A phenylalanine on a helix of FAM136A, from Trebouxiophyceae algae, supplies the only aromatic side chain in a site rich in glutamines and charged residues. The binder facing it is an antibody Fv. Every structure and effect on binding described here comes from a computer prediction, and none was measured.

Target: MTSEQRAEGVKQAMKEFVDEVDRNYLRPLQKEAFLGSAQCCDTAATQEDLQSCCDRCQAPTTAAQNFVNQVLQDFSARLQRCTIRCQDQAQEILPPQPSQQQIAQAQSSLSSCFADCAEEYERQVPKLRQQTLQQLRQSRQSAGY

Starting design: VH: DVQLKQSGPGLVQPSQSLSITCTVSGFSLSLNDIHWVRQSPGKGLEWLGVIDDIGFTDYNAAFISRLTISKDNSKSQVFFKMNSLQANDTGIYYCGRSGLFVIKLYWGQGTSVTVSS VL: DIQMTQTTSSLSASLGDRVTISCRASQDKKIYINWYQQKPDGTVKLLIYYKLFLESGVPSRFSGSGSGTDYSLTISNLEQEDIATYFCQQYNGGGYTFGGGTKLEIK

Folding the sequences together gives this model.
């Protein structure tokens, strides 16, 4: 498989994970925040009370979104460090004035290294998913949602 | 093959907003980042911001107060909106694709924008 | 932020010449250098990525080099179609920064 086909595999796995988290956890929380905010409109005595009430309703959803975003950013950063290492390795094997054939060989080695990064990180997605969902469930139980 | 096609108005009045749509083909927005770059007579090429494959945005600090980048993966479209344009915002605005493993840009055709005073 | 400087804004050369376009980084940090060609009609295309690698479809007369803060694009055997402005561009994880460009004209 090409390095681009391997990259599509890891990205597709992460997209499916994000879609599951949205459908099963983040979207229901956001709905609860909207319903609570609607209730705030009926019960708040002042404009300041209304804003405070709505902020409290939104807080659990914001916390969950921030946690998921940090998981995704950490995963992307780790994968990027893997691909940066590939780029460094491809340049390190070249002499100061490489021939076109040597450059082409290094370019092929780079592509293979990228494919290995993608495969390694795709294999990590199931564990990342389990850990993220477990933490979201624990957070929701603690907050009463 | 990879293509980025840009649409949007070429003439903008001062203080108005600029909107450009970048429509892509040959790759998936859910797997690629889209950058925005402009070229102006006074400042040359400037990186404006990016929307990544999962939808996070990052902006040049000079533009963060008036720039919004968004996308619709199902339509293969990226949306660029910049508010409060002035004469020094005149230039050519480009969208550009970068991928997971390659931090290089493949550019759209550009949108020539004139802000007439 | 790392700034990229192309001190030569315009360059004239003859057909068949070997031309070198320079680009300097403001700091000696790990950066990834790309080179772009902008034709007079505004069309921009990638020539060289990661300092050395030739993009598919780009003639082999283009090559890149450099280390530390100093980077170069070399055009051997200059041709009429090479009339363009050439930009270096860096990325180090914090965004993209471009050189000011070098306009290449043929005598």
């Amino acid at each position: 498989m090409t390095s681009e086909q391997r990259a599509e595999g890891v990205k597709q796995a992460m997209k499916e994970f994000v879609d599951e988290v949205d459908r099963n956890y983040l979207r229901p929380l956001q709905k609860e925040a909207f319903l609570g905010s609607a209730q705030c409109c009926d019960t708040a005595a002042t404009q300041e009370d209304l804003q405070s009430c709505c902020d409290r309703c939104q807080a659990p959803t914001t916390a969950a979104q921030n946690f998921v975003n940090q998981v995704l950013q950490d995963f992307s950063a780790r994968l990027q460090r893997c691909t940066i290492r590939c780029q460094d390795q491809a340049q390190e094997i070249l002499p100061p004035q490489p021939s076109q054939q040597q450059i082409a060989q290094a370019q092929s080695s780079l592509s293979s290294c990228f494919a290995d990064c993608a495969e390694e990180y795709e294999r990590q997605v199931p564990k990342l998913r389990q850990q993220t969902l477990q933490q979201l469930r624990q957070s929701r139980q603690s907050a009463g949602y | 093959d990879v293509q980025l096609k840009q649409s949007g108005p070429g003439l903008v009045q001062p203080s108005q907003s600029l909107s450009i749509t970048c429509t892509v083909s040959g790759f998936s927005l859910s797997l690629n980042d889209i950058h925005w770059v402009r070229q102006s007579p006074g400042k040359g090429l400037e990186w404006l911001g990016v929307i990544d494959d999962i939808g996070f945005t990052d902006y040049n600090a000079a533009f963060i107060s008036r720039l919004t980048i968004s996308k619709d993966n199902s339509k293969s479209q990226v949306f660029f909106k910049m508010n409060s344009l002035q004469a020094n915002d005149t230039g050519i605005y480009y969208c550009g694709r970068s991928g997971l493993f390659v931090i290089k840009l493949y550019w759209g055709q550009g949108t020539s924008v004139t802000v007439s005073s | 932020d790392i700034q990229m400087t192309q001190t030569t804004s315009s360059l004239s050369a003859s057909l068949g010449d070997r031309v070198t376009i320079s680009c300097r980084a403001s700091q000696d940090k790990k950066i990834y250098i790309n080179w772009y060609q902008q034709k007079p009609d505004g069309t921009v295309k990638l020539l060289i990525y990661y300092k050395l690698f030739l993009e598919s479809g780009v003639p082999s007369r283009f090559s890149g080099s450099g280390s530390g803060t100093d980077y170069s694009l070399t055009i051997s055997n200059l041709e009429q179609e090479d009339i363009a402005t050439y930009f270096c561009q860096q990325y180090n994880g914090g965004g993209y920064t471009f050189g000011g460009g070098t306009k290449l004209e043929i005598k």

Numbering runs sequentially along each chain. Binder residues are marked VH or VL, and unmarked residues, such as that phenylalanine, Phe114, belong to the target. Each design is made from and compared with the parent, the best design so far.

What comes of VH Asn32→Tyr + VH Asp53→Trp + VH Leu100→Phe? VH Asn32 has no steady contact, VH Asp53 forms a salt bridge with Lys11, and VH Leu100 rests against Ala7, Lys11 and Leu79. The combination is predicted to be helpful and becomes the parent.

VH Tyr32 hydrogen-bonds to Glu8, VH Trp53 trades the salt bridge for packing against Lys11 and Met14, and VH Phe100 keeps the leucine's partners. Elsewhere, VH Val102 reaches Phe114, while VL Tyr32 and VL Tyr91 hydrogen-bond to Asp88 and Gln80 respectively. The larger rings probably cover the helices more fully, though no single mutation can take the credit.

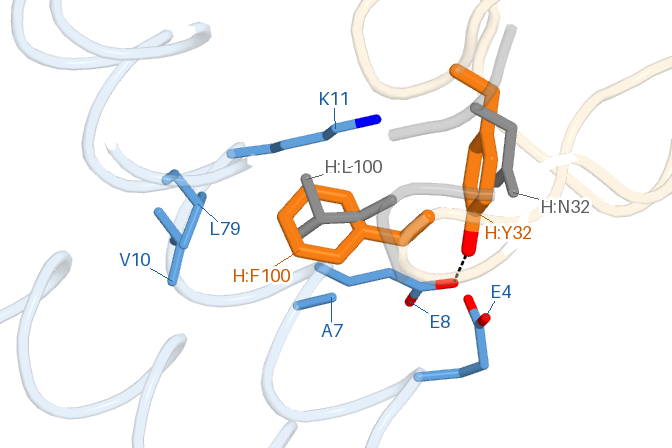
VH Leu100→Phe and VH Asn32→Tyr near Ala7, Glu8, Lys11 and Leu79, with old side chains gray, new ones orange and target residues blue. The close-ups each come from a single predicted structure, whose polar contacts are dashed; the discussion ignores those that don't recur across predictions.

How does VL Tyr50→Lys fare? The tyrosine lies against Gln87 and has a backbone hydrogen bond with Gln91. This mutation is predicted to be harmful, so the parent stands. Lysine keeps both contacts, but VL Phe53 loses Ala106 and VL Tyr91 loses its bond to Gln80. A flexible chain may support the surrounding interface less well than a flat ring.

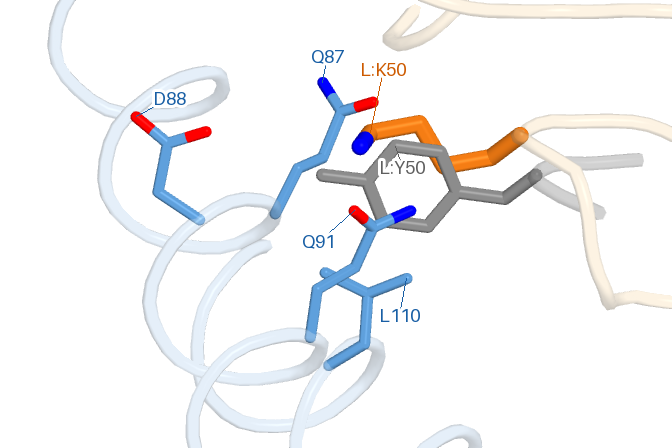
VL Tyr50→Lys with Gln87, Asp88, Gln91 and Leu110.

What does VL Ile31→Leu do? The isoleucine, in CDR-L1, has no steady target contact. The swap is predicted to be harmless but gains nothing, and is dropped. Leucine makes no lasting contact either, so the target probably has little chance to distinguish the two.

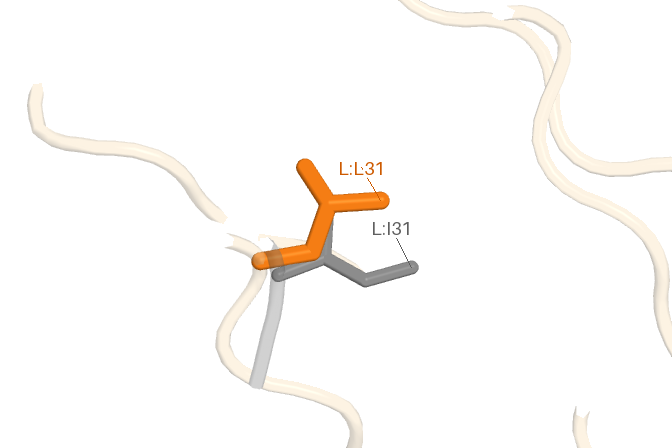
VL Ile31→Leu, with no target residue close enough to draw.

What happens with VH Val102→Tyr + VL Tyr32→Ile + VL Leu52→Asp? In the parent these positions pack against Phe114, hydrogen-bond to Asp88 and touch Ile103, respectively. Together the mutations are predicted to be severely harmful and are discarded. The model cannot place this binder with confidence, so no new contacts can be read. Crowding near Phe114 or a charge beside the nonpolar Ile103 could be responsible, but the causes cannot be separated.

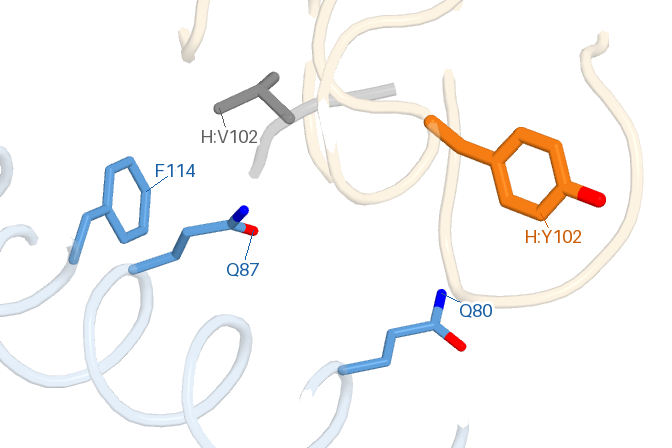
VH Val102→Tyr, overlaid on the parent's pose, with Gln80, Gln87 and Phe114.

What about VH Phe56→Asn + VH Phe101→Arg + VL Tyr32→Ile? VH Phe56 covers Asn69 and Gln73, and VL Tyr32 bonds to Asp88. VH Phe101 touches Ser3, Ala7, Thr83 and Phe114, with a backbone hydrogen bond to Gln87. The set is predicted to be harmless, leaving the parent in place.

VH Asn56 hydrogen-bonds to Asn69 and still meets Gln73, VH Arg101 bonds to Ser3 and leans on Phe114, and VL Ile32 only grazes Gln87. VH Trp53 gains a bond to Ser76, while VH Phe100 leaves Lys11 for Thr83 and Phe114. Gains and losses may cancel. VL Tyr32→Ile alone now seems unlikely to explain the previous design's result.

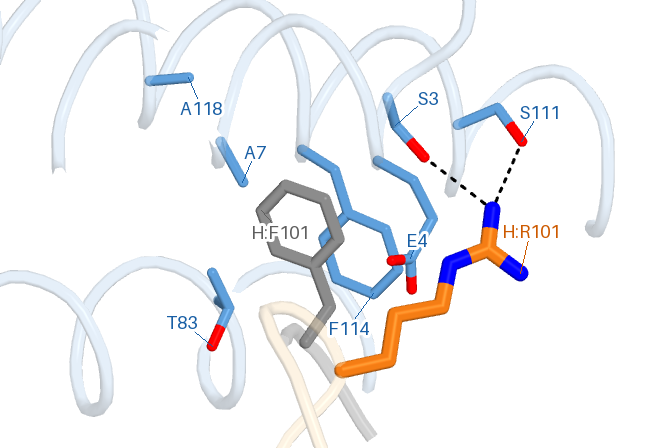
VH Phe101→Arg with Ser3, Ala7, Thr83, Phe114 and neighboring target residues.

Where does VH Ser30→Tyr + VH Val102→Asn + VL Tyr32→Lys lead? The old residues contact Lys15, Phe114 and Asp88, respectively. This trio is predicted to be harmless, without displacing the parent. VH Tyr30 still meets Lys15, and VH Asn102 has no steady partner. VL Lys32 packs against Gln87 and forms a salt bridge with Asp88, but VL Lys30 loses its own bridge to that aspartate. One charge pair seems simply to replace another.

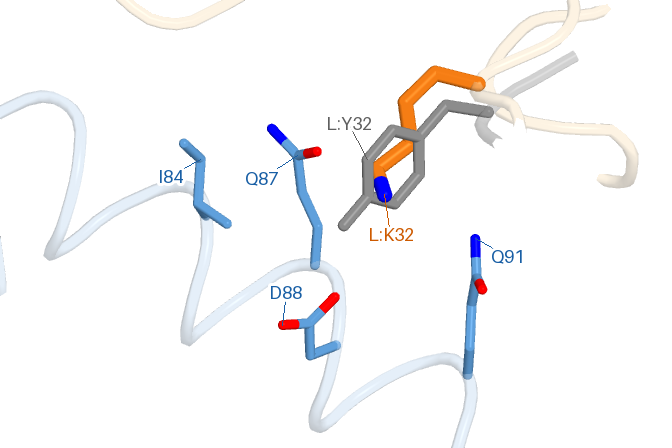
VL Tyr32→Lys with Ile84, Gln87, Asp88 and Gln91.

What is the effect of VH Phe101→Gly? This CDR-H3 ring lies against Ser3, Ala7, Thr83 and Phe114. Removing it is predicted to be helpful, and the design becomes the parent.

Glycine keeps the backbone bond to Gln87. VH Phe100 moves from Lys11 onto Thr83 and Phe114, and VH Phe56 gains Leu72. The adjacent rings may have been competing for one nonpolar patch. A similar shift accompanied VH Arg101 without a net gain, so glycine's small size or backbone freedom may also matter.

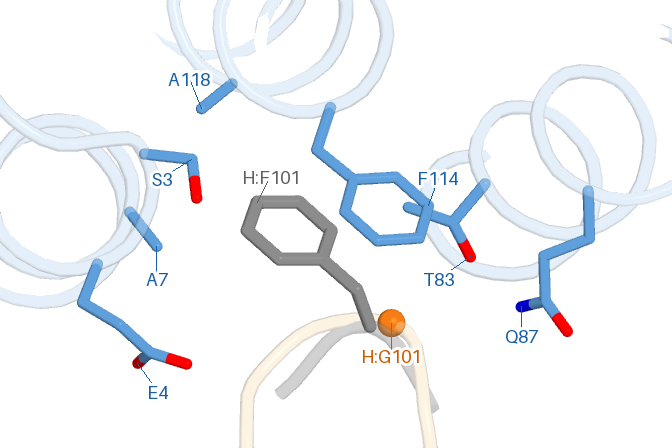
VH Phe101→Gly with Ala7, Thr83, Gln87, Phe114 and nearby target residues.

How does VH Val102→Asn behave on its own? The valine packs against Phe114. The mutation is predicted to be harmless, and the parent is retained. Asparagine just brushes Gln80, and VH Gly101 loses its bond to Gln87. With VH Phe100 also covering Phe114, the valine's contribution is probably modest.

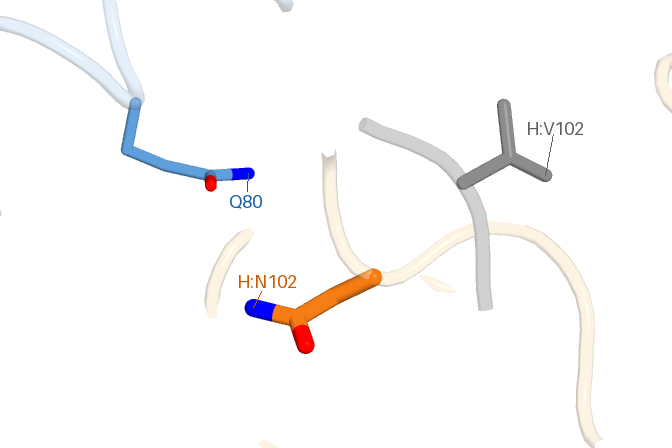
VH Val102→Asn near Gln80, with the parent overlaid on the variant's pose.

What follows from VH Phe100→His? The phenylalanine sits among Ala7, Leu79, Thr83, Phe114 and Ala118, with a backbone hydrogen bond to Glu4. Histidine is predicted to be harmful and is not kept.

It stays on Ala7 and hydrogen-bonds to Lys11, abandoning the other partners. VL Tyr50 picks up Phe114 but loses a bond to the Gln87 backbone, and VH Phe56 loses Leu72. A smaller, polar ring probably suits this largely hydrophobic patch poorly.

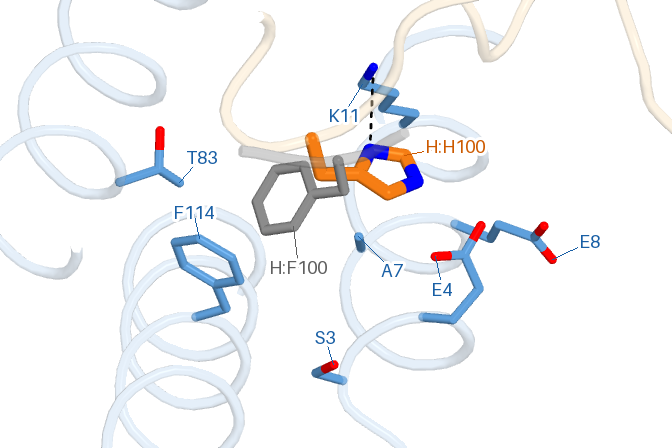
VH Phe100→His with Ala7, Lys11, Thr83, Phe114 and surrounding target residues.

And VL Tyr91→Phe? In this parent, the CDR-L3 tyrosine only skims Gln80. Deleting its hydroxyl is predicted to be harmless, so the parent is unchanged. Phenylalanine has no steady contact, and VL Tyr50 loses its bond to the Gln87 backbone. Neither interaction appears essential here.

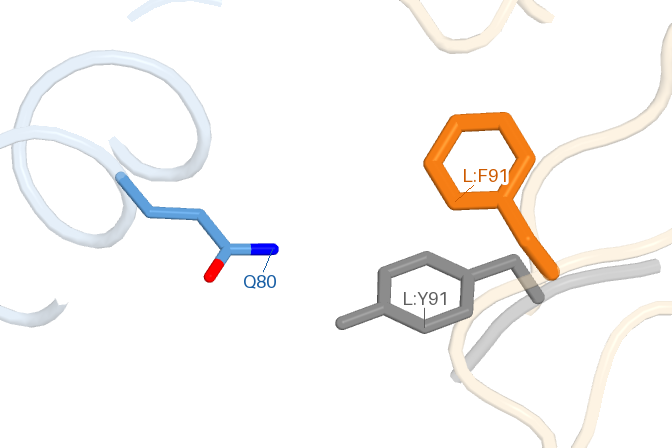
VL Tyr91→Phe beside Gln80.

What results from VH Ile54→Tyr + VH Gly101→Val? The isoleucine touches Leu72, and the glycine's backbone bonds to Gln87. The pair is predicted to be harmful and is set aside.

VH Tyr54 keeps Leu72, while VH Val101 packs against Thr83 without the Gln87 bond. New contacts form with Gln12, Lys15 and Ile84, but VH Phe56 loses Gln73 and VL Tyr50 loses its bond to the Gln87 backbone. Added bulk at either position may shift the binder's seating.

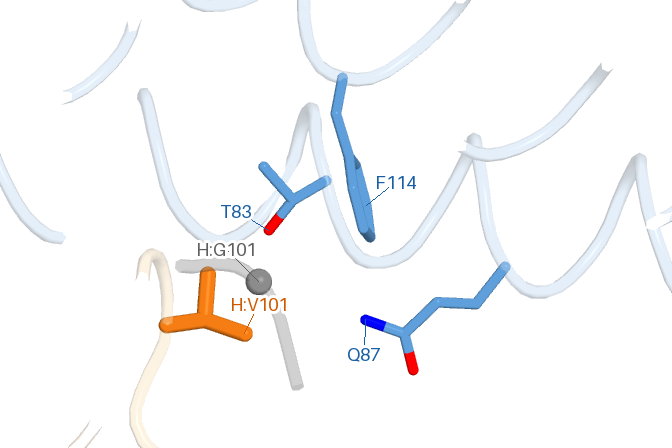
VH Gly101→Val with Thr83, Gln87 and Phe114.

How do VH Gly99→Ser + VL Lys30→Arg perform? The glycine grazes Glu4, and the lysine forms a salt bridge with Asp88. The two are predicted to be helpful together and are carried forward.

VH Ser99 still only grazes Glu4, and VL Arg30 hovers near Asp88, Gln91 and Glu92 without a steady bridge. VL Tyr50 gains a hydrogen bond to Gln91. The mutated residues' own contacts do not explain the gain. Serine might steady CDR-H3, or arginine might suit the acidic neighborhood.

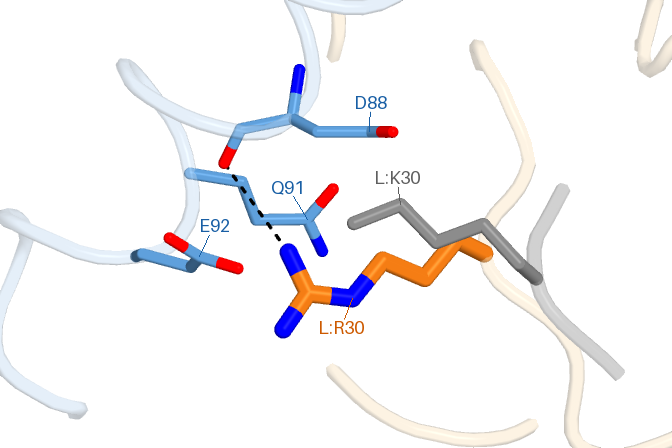
VL Lys30→Arg with Asp88, Gln91 and Glu92.

What happens under VH Ser30→Ala + VH Ser99→Gly + VL Arg30→Gly? VH Ser30 touches and hydrogen-bonds to Lys15, VH Ser99 skims Glu4, and VL Arg30 lies loosely by Asp88, Gln91 and Glu92. This combination is predicted to be harmful, so the parent stays.

VH Ala30 keeps the packing without the bond, VH Gly99 still skims Glu4, and VL Gly30 has no steady contact. VL Tyr50 loses its bond to Gln91. Several small polar losses may add up.

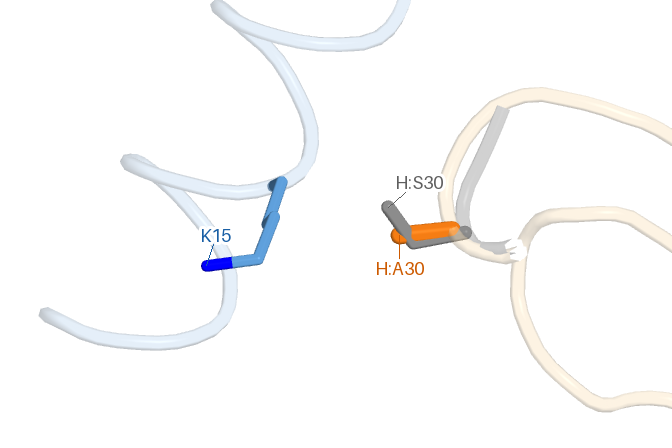
VH Ser30→Ala beside Lys15.

What do VH Phe100→Tyr + VH Gly101→Ala bring? The phenylalanine occupies the patch around Leu79 and Phe114, and the glycine's backbone bonds to Gln87. These mutations are predicted to be harmful and are not adopted.

VH Tyr100 keeps most contacts, adds Ser3 and hydrogen-bonds to the Phe114 backbone, but loses Leu79. VH Ala101 retains the Gln87 bond and touches Thr83 and Phe114, while VL Tyr50 loses its bond to Gln91. The extra hydroxyl or methyl may crowd a close fit, showing that added contacts need not improve a design.

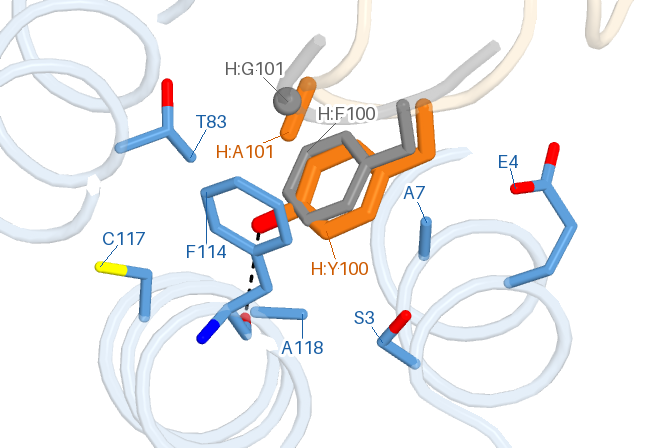
VH Phe100→Tyr + VH Gly101→Ala with Ala7, Thr83, Phe114, Ala118 and neighboring target residues.

The best design overall carries VH Asn32→Tyr + VH Asp53→Trp + VH Gly99→Ser + VH Leu100→Phe + VH Phe101→Gly + VL Lys30→Arg. It is predicted to be far better than the start, with a confidently modelled interface.

Final design: VH: DVQLKQSGPGLVQPSQSLSITCTVSGFSLSLYDIHWVRQSPGKGLEWLGVIDWIGFTDYNAAFISRLTISKDNSKSQVFFKMNSLQANDTGIYYCGRSSFGVIKLYWGQGTSVTVSS VL: DIQMTQTTSSLSASLGDRVTISCRASQDKRIYINWYQQKPDGTVKLLIYYKLFLESGVPSRFSGSGSGTDYSLTISNLEQEDIATYFCQQYNGGGYTFGGGTKLEIK

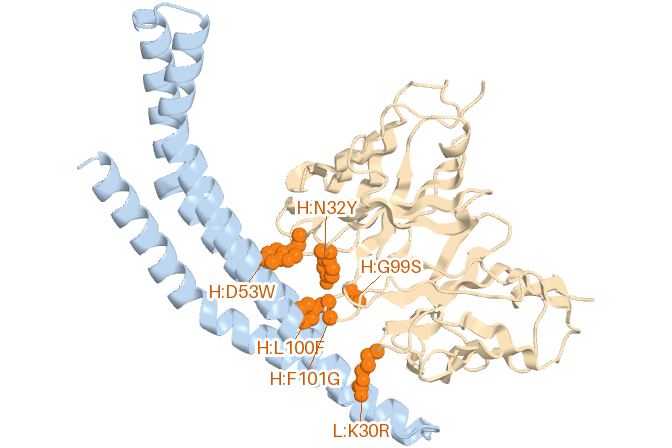
The final complex, with the target pale blue, the binder pale orange and side chains that differ from the start as orange spheres.

For this target, the predictions favor a nonpolar ring at VH 100, seated among Ala7, Leu79, Thr83, Phe114 and Ala118, with glycine beside it at VH 101. They also favor tyrosine at VL 50 against Gln87 and Gln91. Supported only in combination are VH Tyr32 at Glu8, VH Trp53 at Lys11 and Met14, and VH Ser99 with VL Arg30. The best design also keeps hydrophobic side chains at VH 54 and VH 56 over Leu72, and at VL 52 and VL 53 over Ile103.

VL 31, VL 32 and VL 91 tolerate the replacements tried, as VH 102 does asparagine. The predictions argue against histidine at VH 100 and lysine at VL 50. They also suggest caution, from combined mutations only, over bulk at VH 101 or VH 102 and a negative charge at VL 52.